# Side chains at the interface of a minibinder and an NTF2 family protein

A lysine, set in a loop just beyond a valine and an alanine, marks this site on a nuclear transport factor 2 family protein from Actinomycetes. The binder is a helical miniprotein of 88 residues. Every structure and every effect on binding described here comes from computation, not experiment.

Target sequence: MRITVPDDCGNSPRNLLVSQLSVDWAAGNLDDVRAWLADDVRWEVLGDPGRDVEGALSLPRDVQEVEVYTAINHGKAASCNGCLVTPTEQIDFCHVFRFSGVAKTARIVHIRTYLVRS

Starting binder: SNILKMILREYINMLREEMLEFLEELKEEVSEEQREDYEKFRGNLLYMLQDWYDNVEYAEDEEIFELMGDVKDDVKEYVEKFLEKINQ

A model of the two together, with the target as the first chain:
Amino acid sequence: MRITVPDDCGNSPRNLLVSQLSVDWAAGNLDDVRAWLADDVRWEVLGDPGRDVEGALSLPRDVQEVEVYTAINHGKAASCNGCLVTPTEQIDFCHVFRFSGVAKTARIVHIRTYLVRS
Amino acid sequence: SNILKMILREYINMLREEMLEFLEELKEEVSEEQREDYEKFRGNLLYMLQDWYDNVEYAEDEEIFELMGDVKDDVKEYVEKFLEKINQ
Repeated sequence: MRITVPDDCGNSPRNLLVSQLSVDWAAGNLDDVRAWLADDVRWEVLGDPGRDVEGALSLPRDVQEVEVYTAINHGKAASCNGCLVTPTEQIDFCHVFRFSGVAKTARIVHIRTYLVRS
Repeated sequence: SNILKMILREYINMLREEMLEFLEELKEEVSEEQREDYEKFRGNLLYMLQDWYDNVEYAEDEEIFELMGDVKDDVKEYVEKFLEKINQ
């Protein structure tokens, strides 16, 4: 899988974290993503109300390329957007994360994911 | 509490002042070829400290001492990474 991230992604540890989480999600490195999820995490994929957390984790398939465009954070919230390329489609994604706190050990308690297929 | 947040903000301010002194000393040690990398490092280090400072408002009381460690570790790791880069 080809990985592209901005050279100037900023030095905020949480921006780097959510960028890496998005890459791990795209790559199918699901244990690395799960390590950051709270036990009671809510993961909402917009437009797909029946999808559970495992379904959201495993949603990317056959990803050939991931590009991260922007990672930002403020307080307990963070967001990362970018694009996945598969053999059959391109998927633009945006994850909005909420963490349980601002310490480095804080876990993710809520994810809202927006997908646009083309 | 507001008192715990104030203590954490003062800690971050102390680190910022220490880093400004370090940055002035480092500026005299870097070569002309390293000047652009130094200016990026300086800007990014100060941005990191400001980002931590701004996030204090959202800290839970039980996080305060962990956050002091987190800020110190981030600063240390970033400084060490740059010093390794320019000494290669």

The binder's second helix runs past target N11, S12, H74 and G75, while its third follows the loop from G101 to T105, which holds that lysine, K104. Each design is compared with the baseline, the best binder up to that point.

## Y to N at position 58 and E to Q at position 60

Binder Y58, in helix 2, hydrogen-bonds to target H74 and rests against H74 and G75. In the following loop, binder E60 forms a salt bridge with target K76. At first pass, replacing both seems to hurt predicted binding, and the starting baseline stays. The model cannot place this binder reliably. Losing the ring, the charge or both could be responsible.

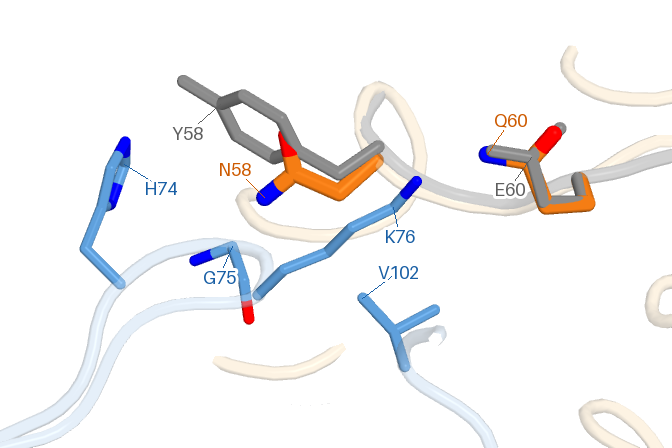
Y to N at position 58 and E to Q at position 60, overlaid on the earlier pose near target H74, G75 and K76, with old side chains gray, new ones orange and target residues blue. Here and below, any dashes link polar atoms that lie close in one sampled model; the description keeps to bonds found in a majority of the models.

## L to I at position 67

Binder L67, in helix 3, lies against target V102 and A103. I'd call isoleucine a winner for predicted binding, and it enters the baseline. I67 keeps both partners, and binder A59 and E63 now also pack against V102. The branch nearer the backbone may let this region fit more closely around the valine.

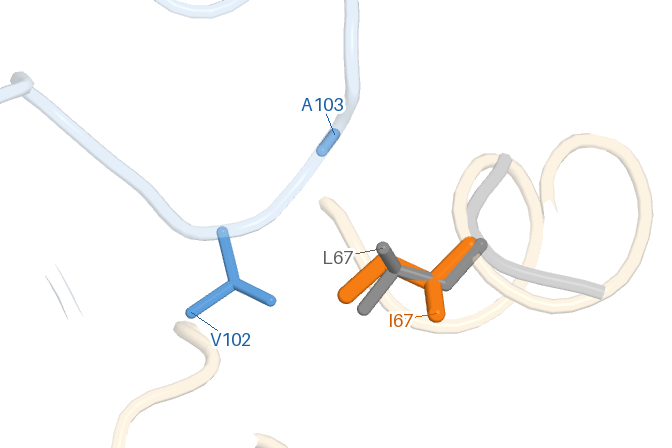
L to I at position 67, beside target V102 and A103.

## N to S at position 55

In the baseline, N55 of helix 2 hydrogen-bonds to target N73 and the backbone of G75. Taken on its own, serine appears to disfavor binding in the model, so N55 stays. S55 only grazes target V102, while binder D51 loses its hydrogen bond to target S12 and binder A59 loses its packing with V102. Serine is probably too short to reach the amide's partners.

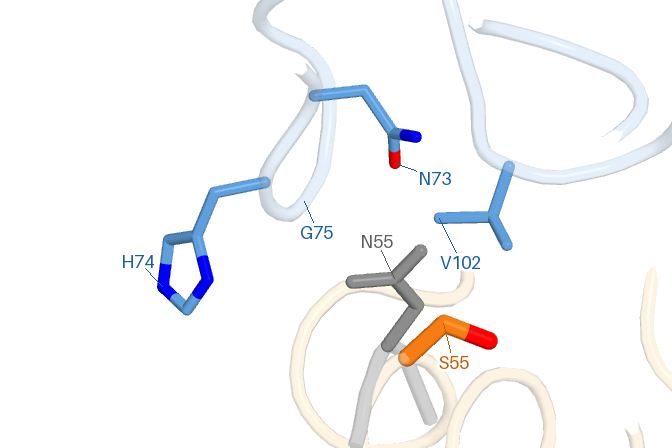
N to S at position 55, with target N73, G75 and V102.

## Y to Q at position 58

This design changes only the tyrosine that meets target H74 and G75. With glutamine, predicted binding weakens sharply, and Y58 is kept. No dependable bound structure emerges. Glutamine can form hydrogen bonds, so the likely deficit is the broad, rigid face of the ring.

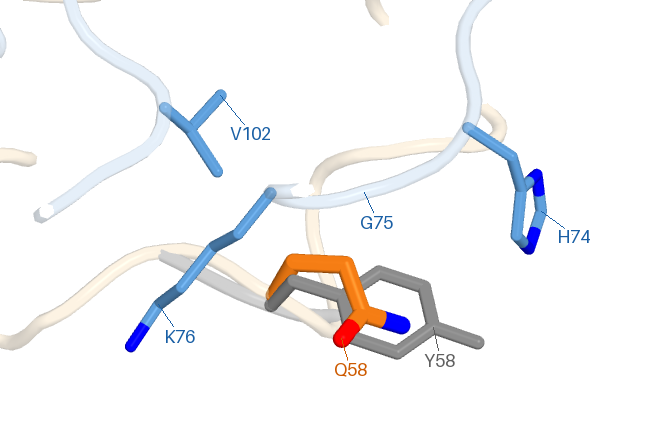
Y to Q at position 58, overlaid on the earlier pose by target H74 and G75.

## E to S at position 63

Binder E63, in helix 3, lies along target G101, V102 and A103 and hydrogen-bonds to the backbone of the last two. As for serine here, predicted binding suffers badly, and the baseline stands. The binder's placement becomes uncertain. A carboxylate on a long side chain suits exposed backbone NH groups, and serine probably supplies neither the reach nor the packing.

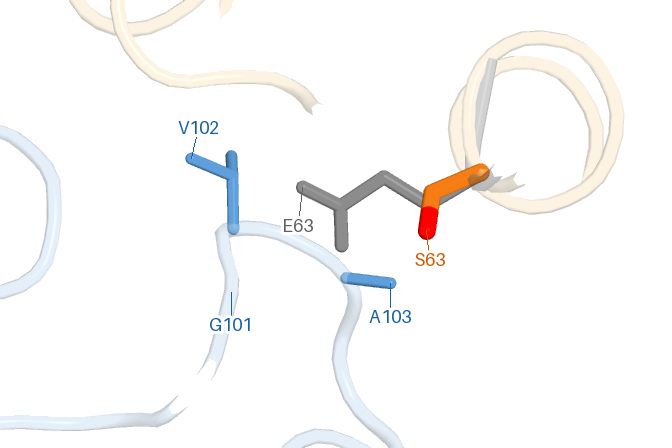
E to S at position 63, overlaid on the earlier pose along target G101, V102 and A103.

## E to N at position 66

One turn along, binder E66 contacts target A103 and T105 and hydrogen-bonds to the threonine. The binder with asparagine is predicted to fall far short of the baseline and is dropped. Its docking is unresolved. Asparagine is shorter, uncharged and less suited to a helix, and any of these could matter.

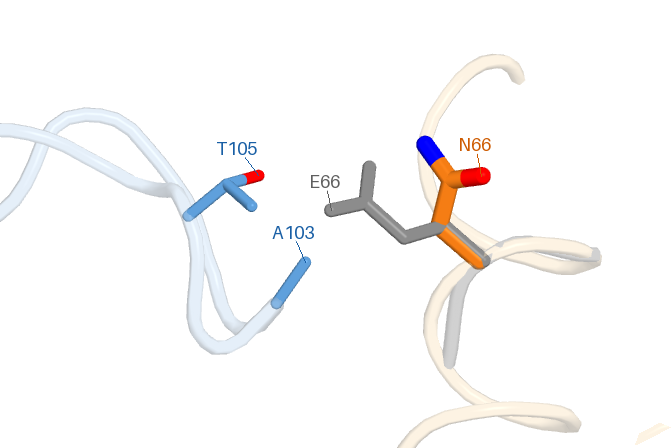
E to N at position 66, overlaid on the earlier pose near target A103 and T105.

## I to R at position 67

Binder I67 covers target V102 and A103. A quick look at arginine suggests a severe loss of predicted binding, so isoleucine remains. The model offers no trustworthy complex. This nonpolar patch accepts leucine and isoleucine, and plausibly resists a long, charged group that prefers water.

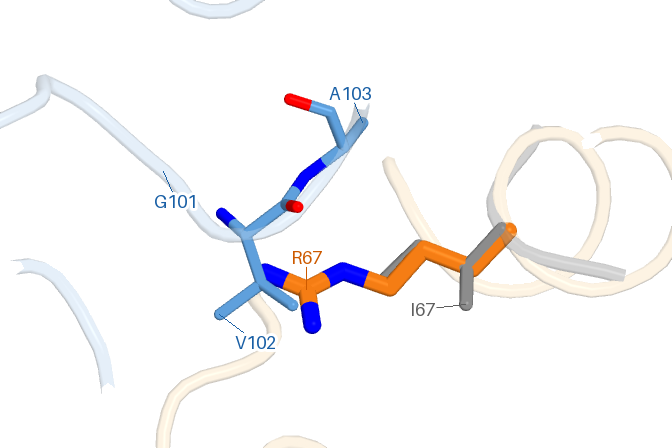
I to R at position 67, overlaid on the earlier pose at target V102 and A103.

## Y to R at position 58

Here arginine replaces the binder tyrosine that sits against target H74 and G75. I'd call it a heavy loser for predicted binding, and the baseline is unchanged. Again the binder finds no convincing position. Together with the asparagine and glutamine designs, this suggests that a polar side chain, even a large one, cannot stand in for the aromatic ring.

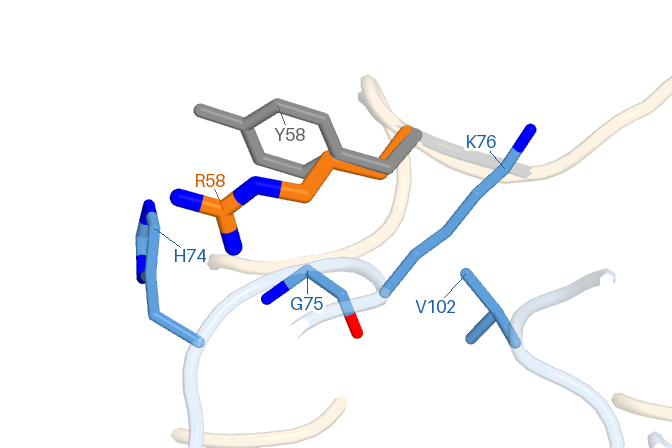
Y to R at position 58, overlaid on the earlier pose near target H74, G75 and K76.

## N to S at position 55 and D to E at position 74

Binder N55 hydrogen-bonds to target N73 and G75, while binder D74, in helix 3, packs against target K104 and forms a salt bridge with it. Taken together, the substitutions appear to disfavor binding strongly in the model, and neither is kept. S55 again only brushes target V102, binder A59 loses that valine, and E74 trades K104 for target P13. The drop exceeds that for serine alone, so the longer acid probably adds a cost.

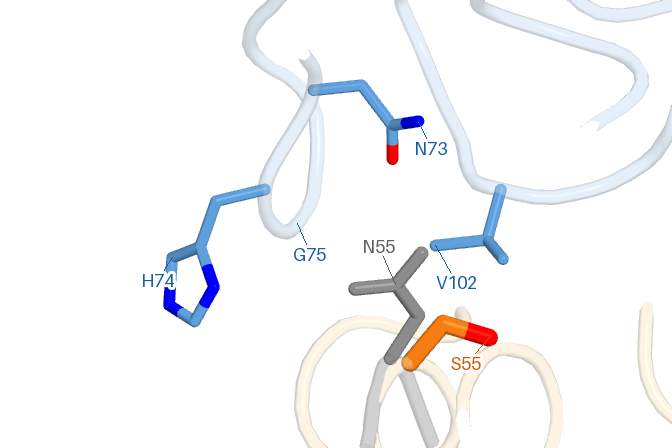
N to S at position 55, among target N73, H74, G75 and V102.

## E to D at position 60 and D to S at position 74

These binder acids form salt bridges, E60 with target K76 and D74 with target K104. With both substitutions, predicted binding improves, and the pair joins the baseline. D60 keeps its salt bridge, whereas S74 makes only glancing contact with target P13 and K104. The salt bridge at position 74 thus looks dispensable, though this design cannot show which substitution supplies the gain.

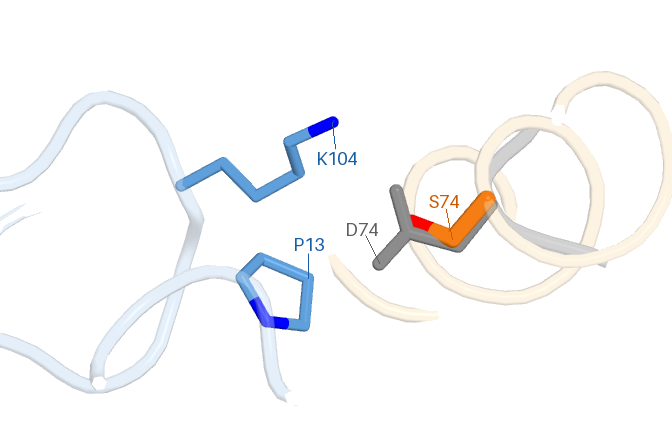
D to S at position 74, near target P13 and K104.

## W to Y at position 52

In the baseline, W52 of helix 2 touches both target P13 and K104. When it comes to tyrosine, predicted binding suffers, so tryptophan stays. Y52 holds P13 but loses K104, and binder Y47 picks up contact with target S12. The smaller ring probably cannot span the proline and the lysine's hydrocarbon stem.

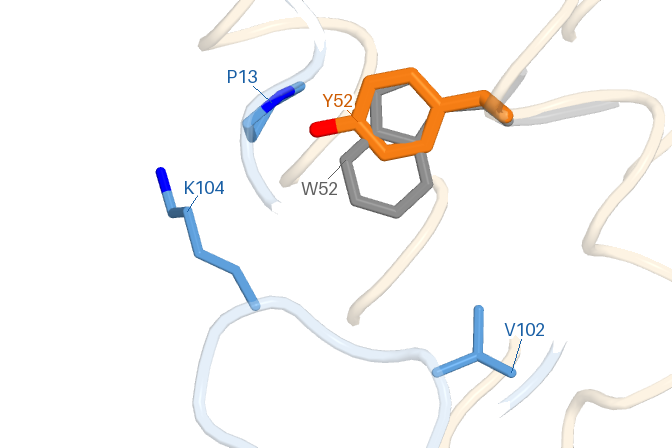
W to Y at position 52, with target P13 and K104.

## Y to S at position 47

Binder Y47, also in helix 2, lies against target G10. The binder with serine is predicted to trail the baseline by a wide margin and is set aside. Its bound arrangement is uncertain. Glycine leaves the backbone open to a flat ring, a surface that serine is probably too small to cover.

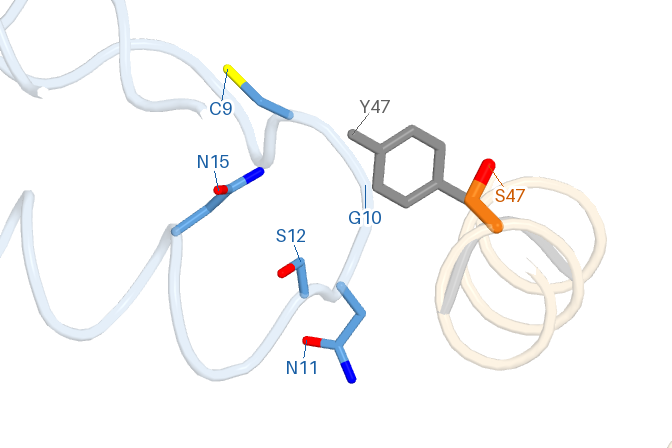
Y to S at position 47, overlaid on the earlier pose near target G10, N11 and S12.

## E to K at position 84

Binder E84, late in helix 3, has no consistent contact with the target. On a first pass, lysine seems to help predicted binding, and it is carried forward. K84 makes no lasting contact either, so the interface does not explain the gain. Reversing a charge on this acidic binder might act indirectly.

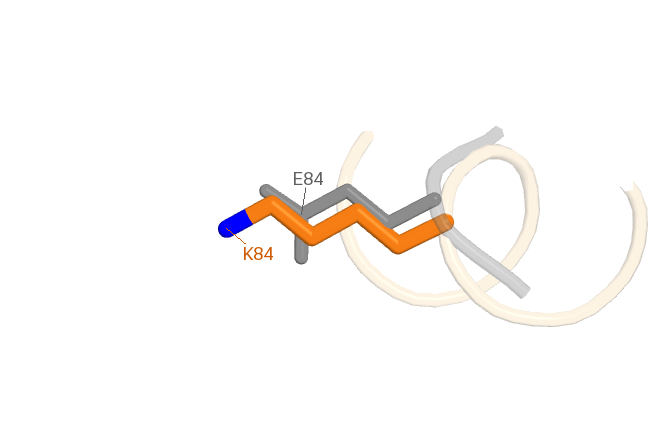
E to K at position 84, with no target residue close enough to draw.

## L to A at position 8 and D to E at position 51

Binder L8, in helix 1, has no regular target partner. Binder D51, in helix 2, packs against target S12 and hydrogen-bonds to S12 and N73. I'd call this pair a major loser for predicted binding, and both are discarded. A8 still has no partner, and E51 keeps the hydrogen bonds but loses the packing. Binder Y47, A59 and D60 also part from target G10, V102 and K76, respectively. The longer acid may displace the helix, or alanine may loosen the binder's fold, and this design cannot separate the two.

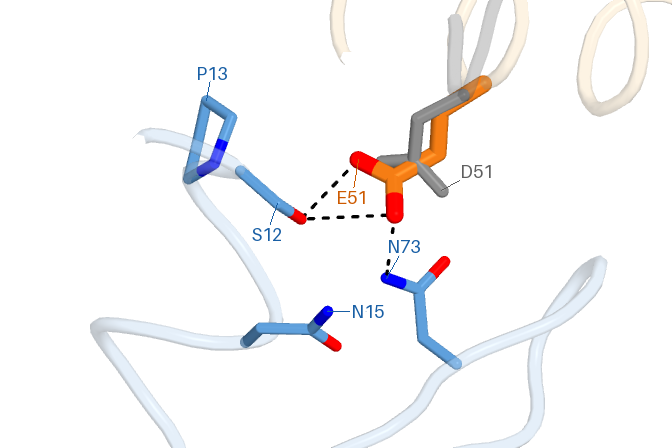
D to E at position 51, with target S12 and N73.

## E to W at position 77

Binder E77, in helix 3, only skims target K104. By itself, tryptophan appears to disfavor binding greatly in the model, so E77 remains. W77 just reaches target L16. Binder N44 and Y47 shift from target G10 to N11, and binder M48 loses target P13. The bulky ring seems to disturb the seating of helix 2 while gaining little itself.

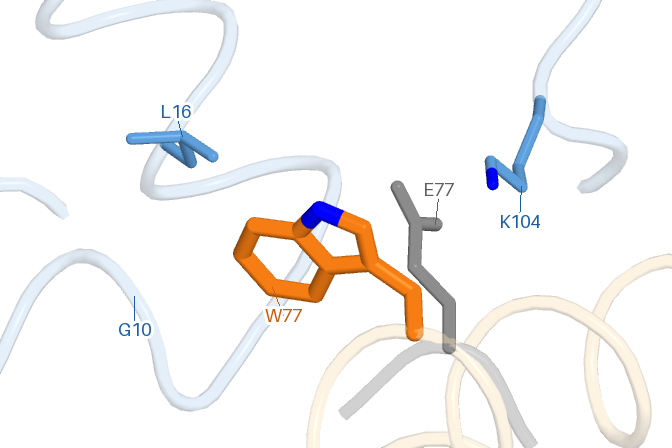
E to W at position 77, near target G10, L16 and K104.

## D to E at position 60

Binder D60 forms a salt bridge with target K76. With glutamate restored, predicted binding weakens, and D60 stays. E60 makes the same salt bridge, so contacts do not explain the difference, though the shorter acid may steady the binder's loop. The comparison suggests that aspartate contributed to the earlier paired gain.

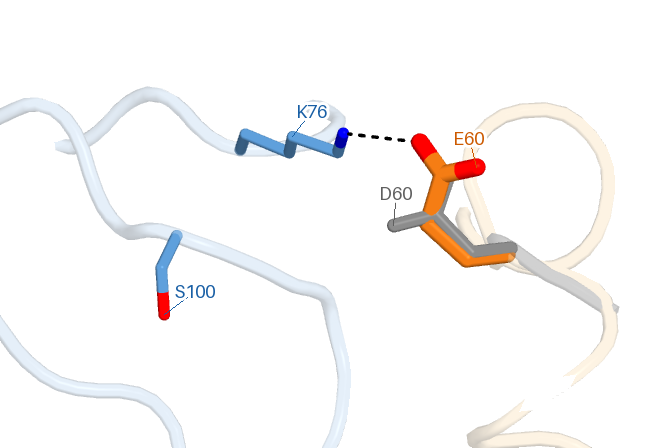
D to E at position 60, near target K76 and S100.

## The resulting binder

The best design carries E to D at position 60, L to I at position 67, D to S at position 74 and E to K at position 84. It is predicted to bind far better than the start, with a confidently modelled interface.

Final binder: SNILKMILREYINMLREEMLEFLEELKEEVSEEQREDYEKFRGNLLYMLQDWYDNVEYADDEEIFEIMGDVKDSVKEYVEKFLKKINQ

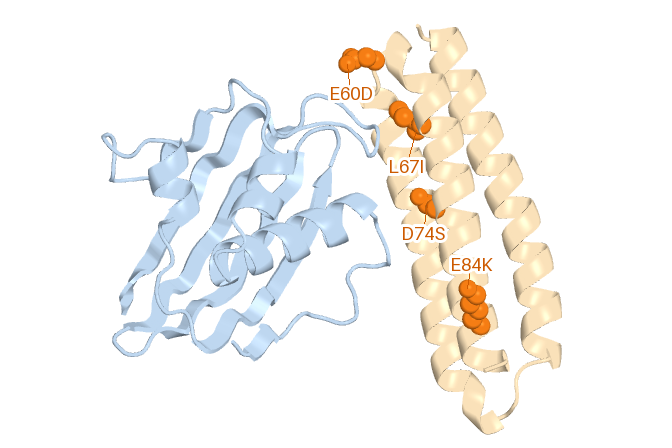
The whole final complex, with the target pale blue, the binder pale orange and side chains that differ from the start as orange spheres.

## What this target wants

The predictions favor aromatic rings along binder helix 2: Y47 over target G10, W52 across target P13 and K104, and Y58 against target H74 and G75. Among them, N55 provides an amide for target N73 and G75. D51 serves target S12 and N73, though its replacement is tried only in a pair.

The target's V102 to T105 stretch favors a branched hydrophobe at binder position 67, preferably isoleucine, and long acids at 63 and 66. Target K76 prefers aspartate at binder position 60. Serine is acceptable at 74, and lysine is favored at 84 for unclear reasons. Binder K40, N44, M48, A59, D70 and Y78 also contact the target, but their alternatives are untested.

The predictions argue against shrinking or removing the rings, shortening the side chains at 55, 63 and 66, placing arginine at 67 or adding tryptophan at 77. Longer acids at 51 and 74 also deserve caution.